Side-chain swaps in a minibinder against dihydrofolate reductase

The binder covers a surface of dihydrofolate reductase from Araneoidea made up of one helix and the neighbouring loops, where methionine, leucine, proline and aromatic side chains lie among lysines and arginines. The starting design is a 64-residue minibinder that meets this surface mainly through its first helix and the loop that follows.

Target sequence, possibly one domain of the protein: MQNSKMALHIIAAACENMGIGQKGQLPWRLKTEMAFFKEKTLTTQCEGKQNAVIMGRKTWFSMPEKYRPLPGRINIVLTTTQLDLKGPDYVTDSFEKAVEWLQSPSMKDKVDKIFVIGGEAVYKIAMDSDYHQIIYLTRIHKNFECDSFFPHVDPEKYSLTEPKDVPEGIQEENGIKYNYEVYIKNQKEE

Starting binder: MSRIEELDVELERLLNIIGELMFALGAMPDDYGTPAERARKRRELAAAEAEYRRVERLREEAAQ

Computed backbone of the complex, before any changes:
């Protein structure tokens, strides 16, 4: 049974048409947006704990090999085809098993926030879940050719919040404008 | 291979180099690696970005 009080921190950047990638790579080159990803996924509320990052197989392999696993974070890979994959802290074919492992006696005192960092299928699994959800979505104001997409953020299910822990307003780098949005999944009625 | 195709292959190679350097500098903790290694990567990134722009201009010229 899912813990409805546990929160998933879903982090993504999407261009116009909600594109997130093309051939396993980001279509844009935004240093400040990469730094935002780093800062969010590394920052913990509790000293001595680390955040977890949950990702799919394609996202794992999109990172340069010498920089995987992401340092300072607990790396979990969801895959059905390489359950013996070496490098991650945990490999499983089930999102529920990943969360269960993070809540286990061996891990619960080590883990602070749980981040979901992609790709498309893993975002959809997380967003379809009953967990509390916070979405950090960077909106990139340019159209790029993409073959993977961030799921629709349904305004009946998610509310845009005031951006307290993200930069406000329009940002610009290399002629590309973007802004940070934060959504919270609406709570079910009791 | 045509000149345009050769330039497109070079652009793709440069984008991969730029992408890895940006990941190394942007996605890693601030104390990852030595300051000298990070400074070298910043110089390599700047050089790769400059080369990308040069090849991009050549590709535009070839397409005219």
């Amino acid at each position: 049974m899912q813990n409805s009080k546990m929160a998933l921190h879903i982090i993504a950047a999407a261009c116009e048409n909600m594109g997130i990638g093309q051939k396993g790579q980001l279509p844009w080159r935004l240093k400040t947006e990469m730094a935002f990803f780093k800062e969010k996924t590394l920052t913990t509320q509790c000293e001595g704990k680390q955040n977890a990052v949950i990702m799919g197989r394609k996202t794992w392999f999109s990172m340069p090999e010498k920089y995987r696993p992401l340092p300072g974070r607990i790396n979990i890979v969801l895959t059905t085809t390489q359950l013996d994959l070496k490098g991650p802290d945990y490999v499983t074919d089930s999102f529920e098993k990943a969360v269960e492992w993070l809540q286990s006696p061996s891990m619960k005192d080590k883990v602070d926030k749980i981040f979901v960092i992609g790709g498309e299928a893993v975002y959809k699994i997380a967003m379809d879940s009953d967990y509390h959800q916070i979405i950090y979505l960077t909106r990139i104001h340019k159209n790029f050719e993409c073959d993977s997409f961030f799921p629709h953020v349904d305004p009946e299910k998610y509310s845009l919040t005031e951006p307290k822990d993200v930069p406000e307003g329009i940002q610009e780098e290399n002629g590309i404008k973007y802004n940070y949005e934060v959504y919270i999944k609406n709570q079910k009625e009791e | 291979m045509s000149r345009i195709e050769e330039l497109d292959v070079e652009l793709e190679r440069l984008l991969n180099i730029i992408g890895e350097l940006m990941f190394a500098l942007g996605a890693m903790p601030d104390d990852y690696g030595t300051p000298a290694e990070r400074a070298r990567k910043r110089r390599e990134l700047a050089a790769a970005e400059a080369e990308y722009r040069r090849v991009e201009r050549l590709r535009e010229e070839a397409a005219q």

All structures and effects on binding described here are computed, so they are plausible estimates rather than measurements. Each trial makes one swap in the parent, the best design so far, and is judged against it. Only a swap that improves on the parent is carried forward.

1. p.Met22Ile, in the binder's first helix, is predicted to be beneficial and is kept. Methionine lies against target Arg29, Leu30 and Lys31, whereas isoleucine trades Leu30 for Met34. The branched side chain may fit better at the start of the target helix, although binder Glu20 loses its salt bridge to target Lys66.

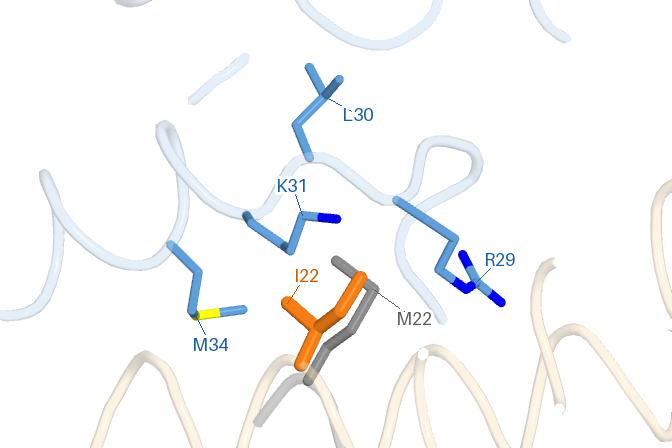
The p.Met22Ile swap, with the old side chain in gray, the new one in orange and target Arg29, Leu30, Lys31 and Met34 in blue. In every panel, a dashed line is a polar contact in that particular model; the description keeps to bonds found in a majority of the models.

2. p.Leu15Phe, earlier in the same helix, comes out ahead in the prediction and joins the parent. Phenylalanine retains leucine's contact and backbone hydrogen bond with target Arg29 and also reaches Pro27 and Trp28, while binder Asn16 gains a hydrogen bond to target Gln25. The broad ring probably covers this loop more fully.

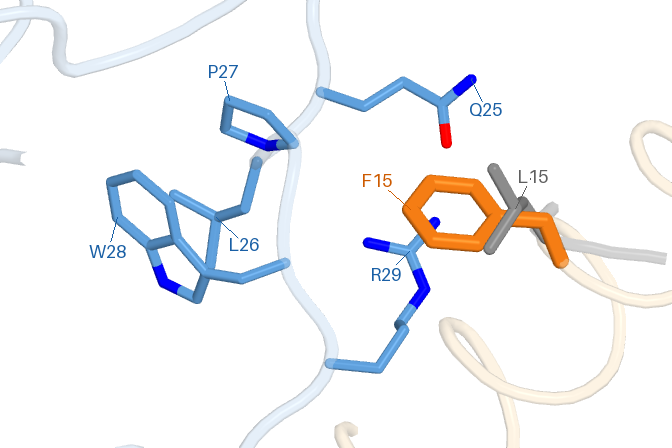
The p.Leu15Phe swap beside target Gln25, Pro27, Trp28 and Arg29.

3. p.Ala27Met, at the end of the first helix, is expected to hurt. Methionine keeps alanine's contact with target Met34 and backbone hydrogen bond to Arg73, and adds Phe37 and Leu70. However, binder Phe23 no longer touches target Met34. The long side chain may crowd the site.

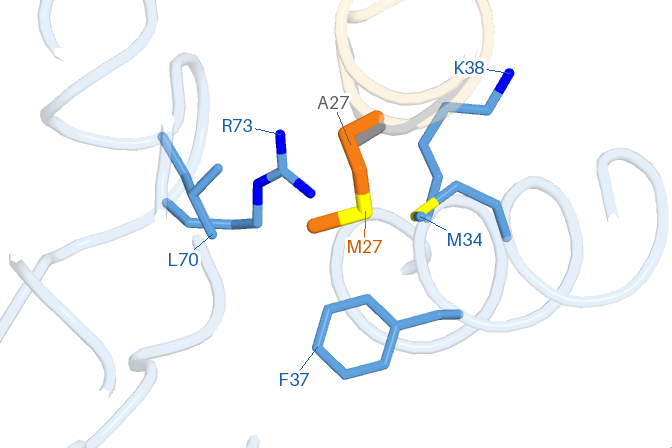
The p.Ala27Met swap with target Met34, Phe37, Leu70 and Arg73.

4. p.Gly26Tyr, in the first helix, is expected to help and is carried forward. Glycine only grazes target Met34, Ala35 and Lys38, while tyrosine rests against Lys31, Met34 and Ala35. Filling this space apparently outweighs two costs: binder Lys41 loses a hydrogen bond to target Tyr67, and binder Asp30 approaches the like charge of target Glu39.

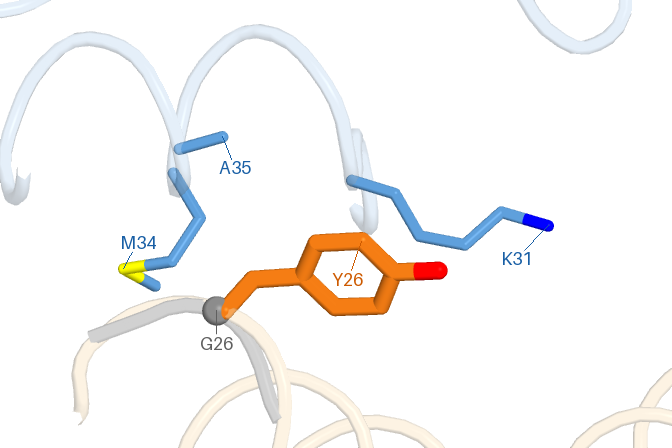
The p.Gly26Tyr swap with target Lys31, Met34 and Ala35.

5. p.Ala27Val is predicted to be neutral, so alanine stays. Valine preserves the contacts with target Met34 and Arg73 and adds Phe37, but binder Phe23 parts from target Met34 and binder Tyr26 from target Ala35. As with methionine, extra bulk here seems to come at its neighbours' expense.

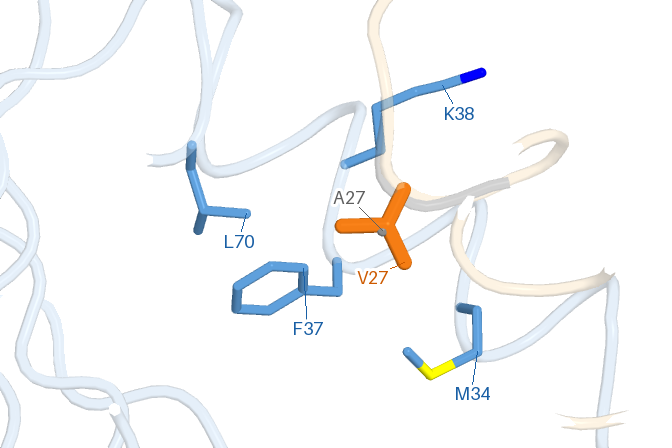
The p.Ala27Val swap near target Met34, Phe37, Lys38 and Leu70.

6. p.Tyr26Pro comes out far behind in the prediction. The ring's contacts with target Lys31, Met34 and Ala35 vanish with no stable replacement, and binder Asn16 loses its hydrogen bond to target Gln25. Proline probably also distorts the binder helix. Separating binder Asp30 from target Glu39 does not compensate.

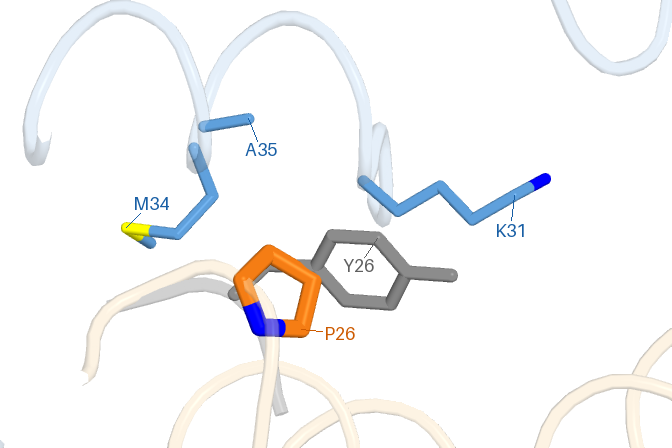
The p.Tyr26Pro swap beside target Lys31, Met34 and Ala35.

7. p.Phe15Pro is predicted to be deleterious. Proline still touches target Arg29 but gives up the backbone hydrogen bond to it and the contacts with Pro27 and Trp28. The bond from binder Asn16 to target Gln25 also goes. Reduced loop coverage and strain in the helix are both plausible causes.

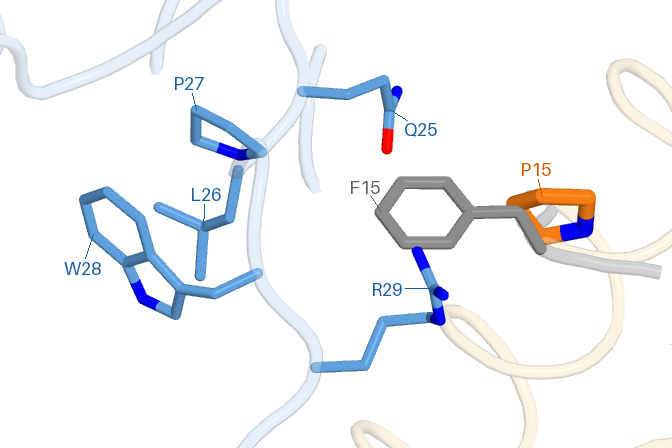
The p.Phe15Pro swap with the target loop from Gln25 to Arg29.

8. p.Lys41Asn, in the binder's second helix, comes out level in the prediction and is not kept. Lysine sits near the like charge of target Lys66, whereas asparagine merely brushes target Tyr67. The repulsion it removes is presumably minor.

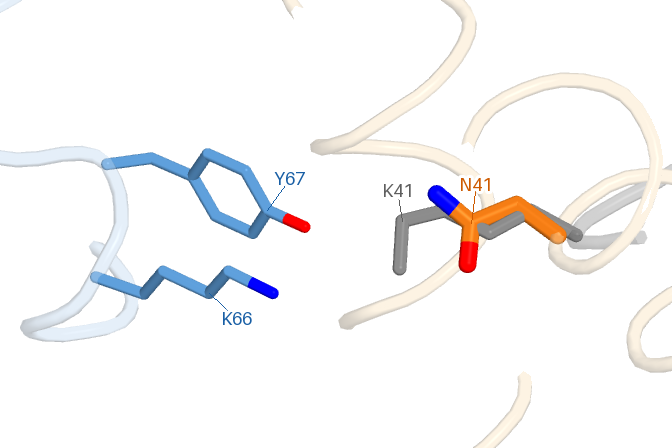
The p.Lys41Asn swap near target Lys66 and Tyr67.

9. p.Met28Asp, in the binder's loop, is expected to hurt greatly. Methionine lies against target Tyr67 and Pro71, and aspartate retains only Tyr67. Binder Ala27 loses its backbone hydrogen bond to target Arg73, and binder Asp30 loses its salt bridge to target Lys38, along with its proximity to Glu39. A short, charged side chain on this nonpolar patch probably unsettles the loop.

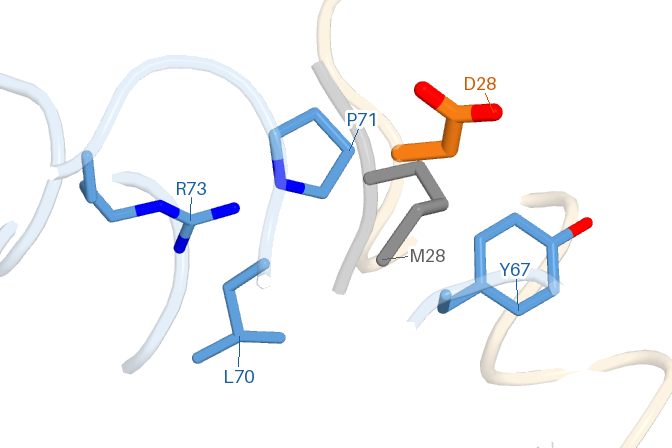
The p.Met28Asp swap with target Tyr67, Leu70, Pro71 and Arg73.

10. p.Pro29Gln, next along the loop, comes out behind in the prediction. Glutamine keeps proline's contacts with target Leu42 and Pro71 and adds a hydrogen bond to the Gly72 backbone, while binder Asp30 is no longer close to target Glu39. These contacts do not explain the result, though proline's rigidity may help shape the loop.

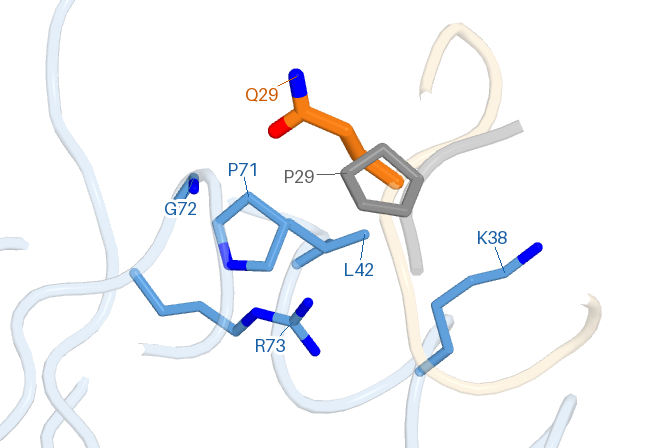
The p.Pro29Gln swap beside target Leu42, Pro71 and Gly72.

11. p.Met28Tyr is predicted to be deleterious. Tyrosine still meets target Tyr67 and Pro71 and adds a hydrogen bond to the Tyr67 backbone. Target Tyr67 gains contact with binder Glu20 but loses it with binder Tyr32, and binder Lys41 is no longer near target Lys66. The stiff ring may disturb the surrounding fit by more than its hydrogen bond repays.

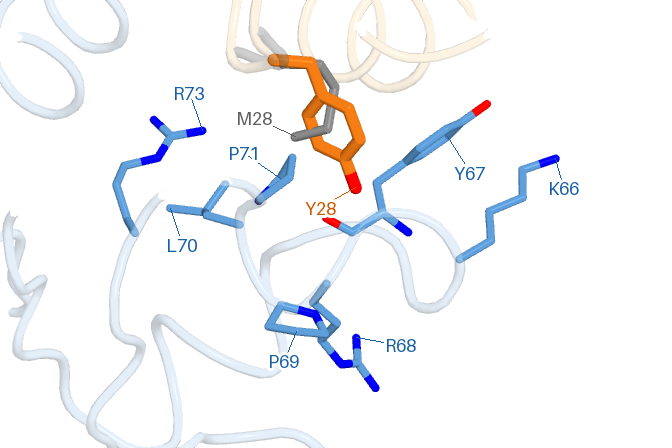
The p.Met28Tyr swap with target Lys66, Tyr67, Pro71 and Arg73.

12. p.Glu20Val, in the first helix, is expected to make little difference, and glutamate stays. Both side chains touch target Pro64. With the salt bridge to target Lys66 already lost in trial 1, the charge seems to contribute little.

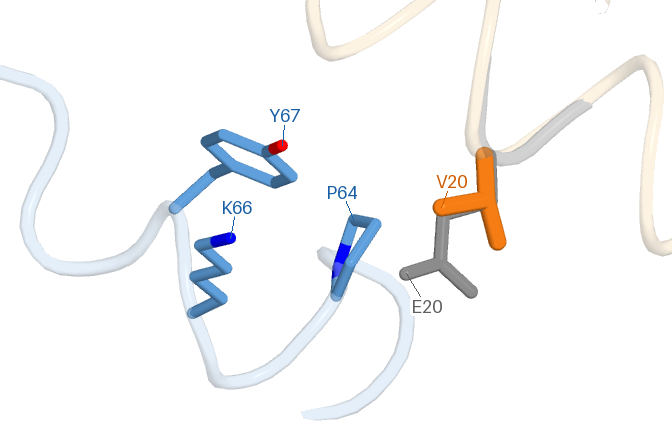
The p.Glu20Val swap near target Pro64, Lys66 and Tyr67.

13. p.Met28Leu is predicted to be neutral, leaving the parent unchanged. Leucine reproduces methionine's contacts with target Tyr67 and Pro71, although binder Phe23 loses touch with target Met34. Set beside aspartate and tyrosine, this suggests that the position suits a medium-sized nonpolar side chain.

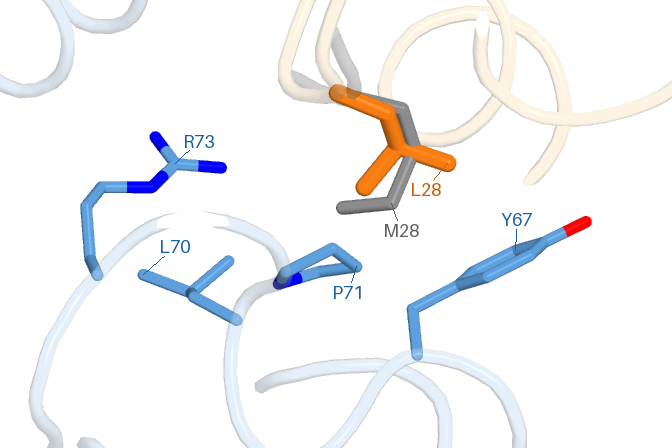
The p.Met28Leu swap with target Tyr67, Leu70, Pro71 and Arg73.

14. p.Phe23Asp, in the first helix, is predicted to be strongly deleterious. Phenylalanine nestles among target Met34, Met63, Pro64, Tyr67 and Leu70, of which aspartate reaches only Tyr67. Binder Asn16 and Glu20 lose hold of target Gln25 and Pro64, respectively, and binder Glu49 nears the like charge of target Glu173. A carboxylate probably underfills this hydrophobic pocket and is costly to remove from water.

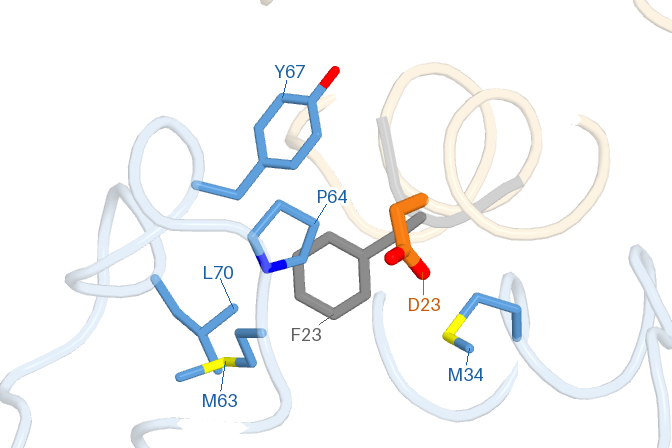
The p.Phe23Asp swap among target Met34, Met63, Pro64, Tyr67 and Leu70.

15. p.Glu20Gln comes out about even in the prediction and is not retained. Glutamate rests on target Pro64, which glutamine only skims. As with valine, the result suggests that neither the charge nor the exact shape matters much here.

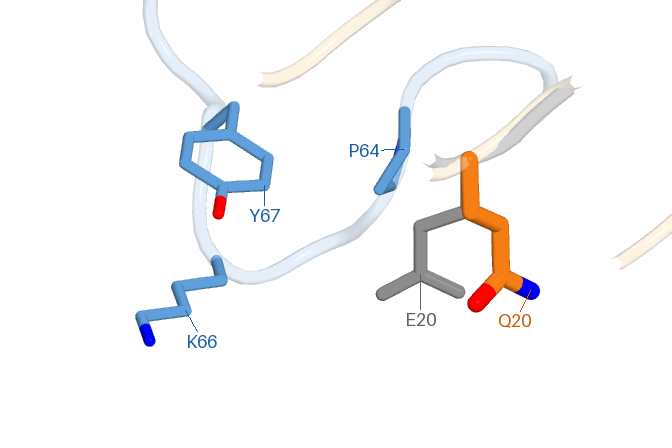
The p.Glu20Gln swap beside target Pro64, Lys66 and Tyr67.

16. p.Tyr26Phe is predicted to be neutral, so tyrosine remains. Either ring lies against target Lys31, Met34 and Ala35, which implies that the advantage over glycine comes from the ring and not from the hydroxyl.

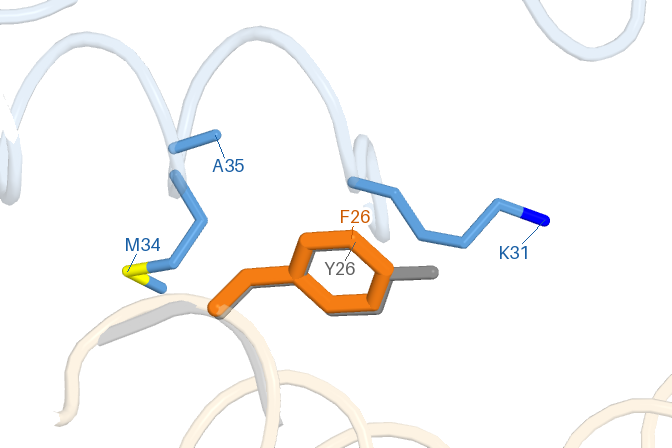
The p.Tyr26Phe swap with target Lys31, Met34 and Ala35.

17. p.Ile22Ala is expected to hurt. Alanine keeps isoleucine's contact with target Met34 but falls short of Arg29 and Lys31. The position appears to need enough nonpolar bulk to reach the hydrocarbon stems of these basic residues.

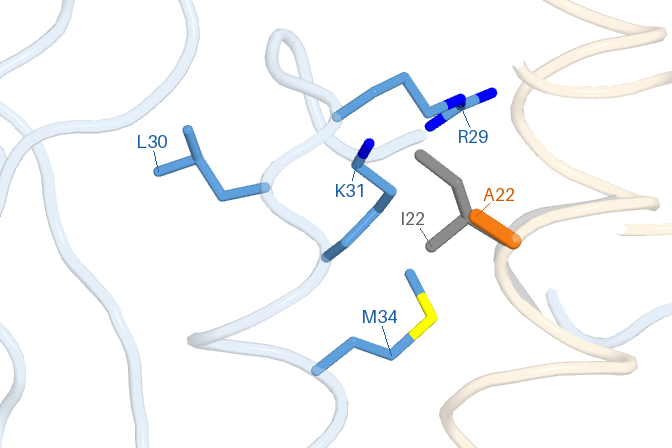
The p.Ile22Ala swap near target Arg29, Leu30, Lys31 and Met34.

18. p.Tyr26Lys comes out far behind in the prediction. The variant cannot be placed reliably on the target, so its contacts offer no explanation. One possibility is that losing the ring from target Lys31, Met34 and Ala35 is compounded by bringing a positive charge near that lysine.

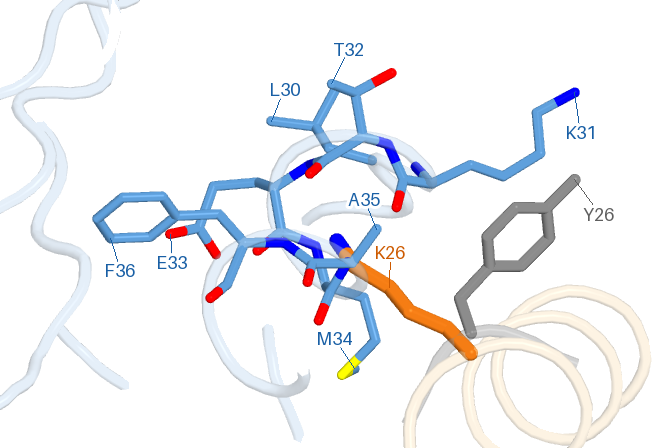
The p.Tyr26Lys variant laid onto the parent's pose, with target Leu30 through Phe36.

The best design is that of trial 4, which carries p.Leu15Phe/p.Met22Ile/p.Gly26Tyr. It comes out far ahead of the starting binder in the prediction, and its interface is modelled with confidence.

Final binder: MSRIEELDVELERLFNIIGELIFALYAMPDDYGTPAERARKRRELAAAEAEYRRVERLREEAAQ

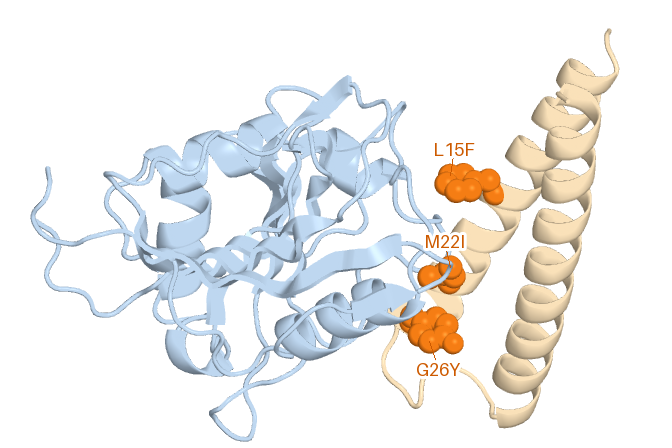
The whole final complex, with the target in pale blue, the binder in pale orange and the side chains that differ from the start as orange spheres.

Against this target, the predictions favor a helix with a broad nonpolar face. Binder position 15 prefers an aromatic ring over target Pro27, Trp28 and Arg29, and position 22 does best with isoleucine against target Arg29, Lys31 and Met34. Binder Phe23 fills the pocket between target Met34 and the loop bearing Tyr67, while tyrosine or phenylalanine at binder position 26 covers the target helix. Beyond these, the predictions favor a small residue at binder position 27, methionine or leucine at 28, and proline at 29. Binder Asp30 and Glu49 form modelled salt bridges with target Lys38 and Lys31, though neither is tested directly, and binder positions 20 and 41 tolerate the swaps tried. The changes to avoid in the binder are charged residues in place of the nonpolar contacts at 23, 26 and 28, proline at helical positions 15 and 26, too little bulk at 22, and too much at 27 or 28.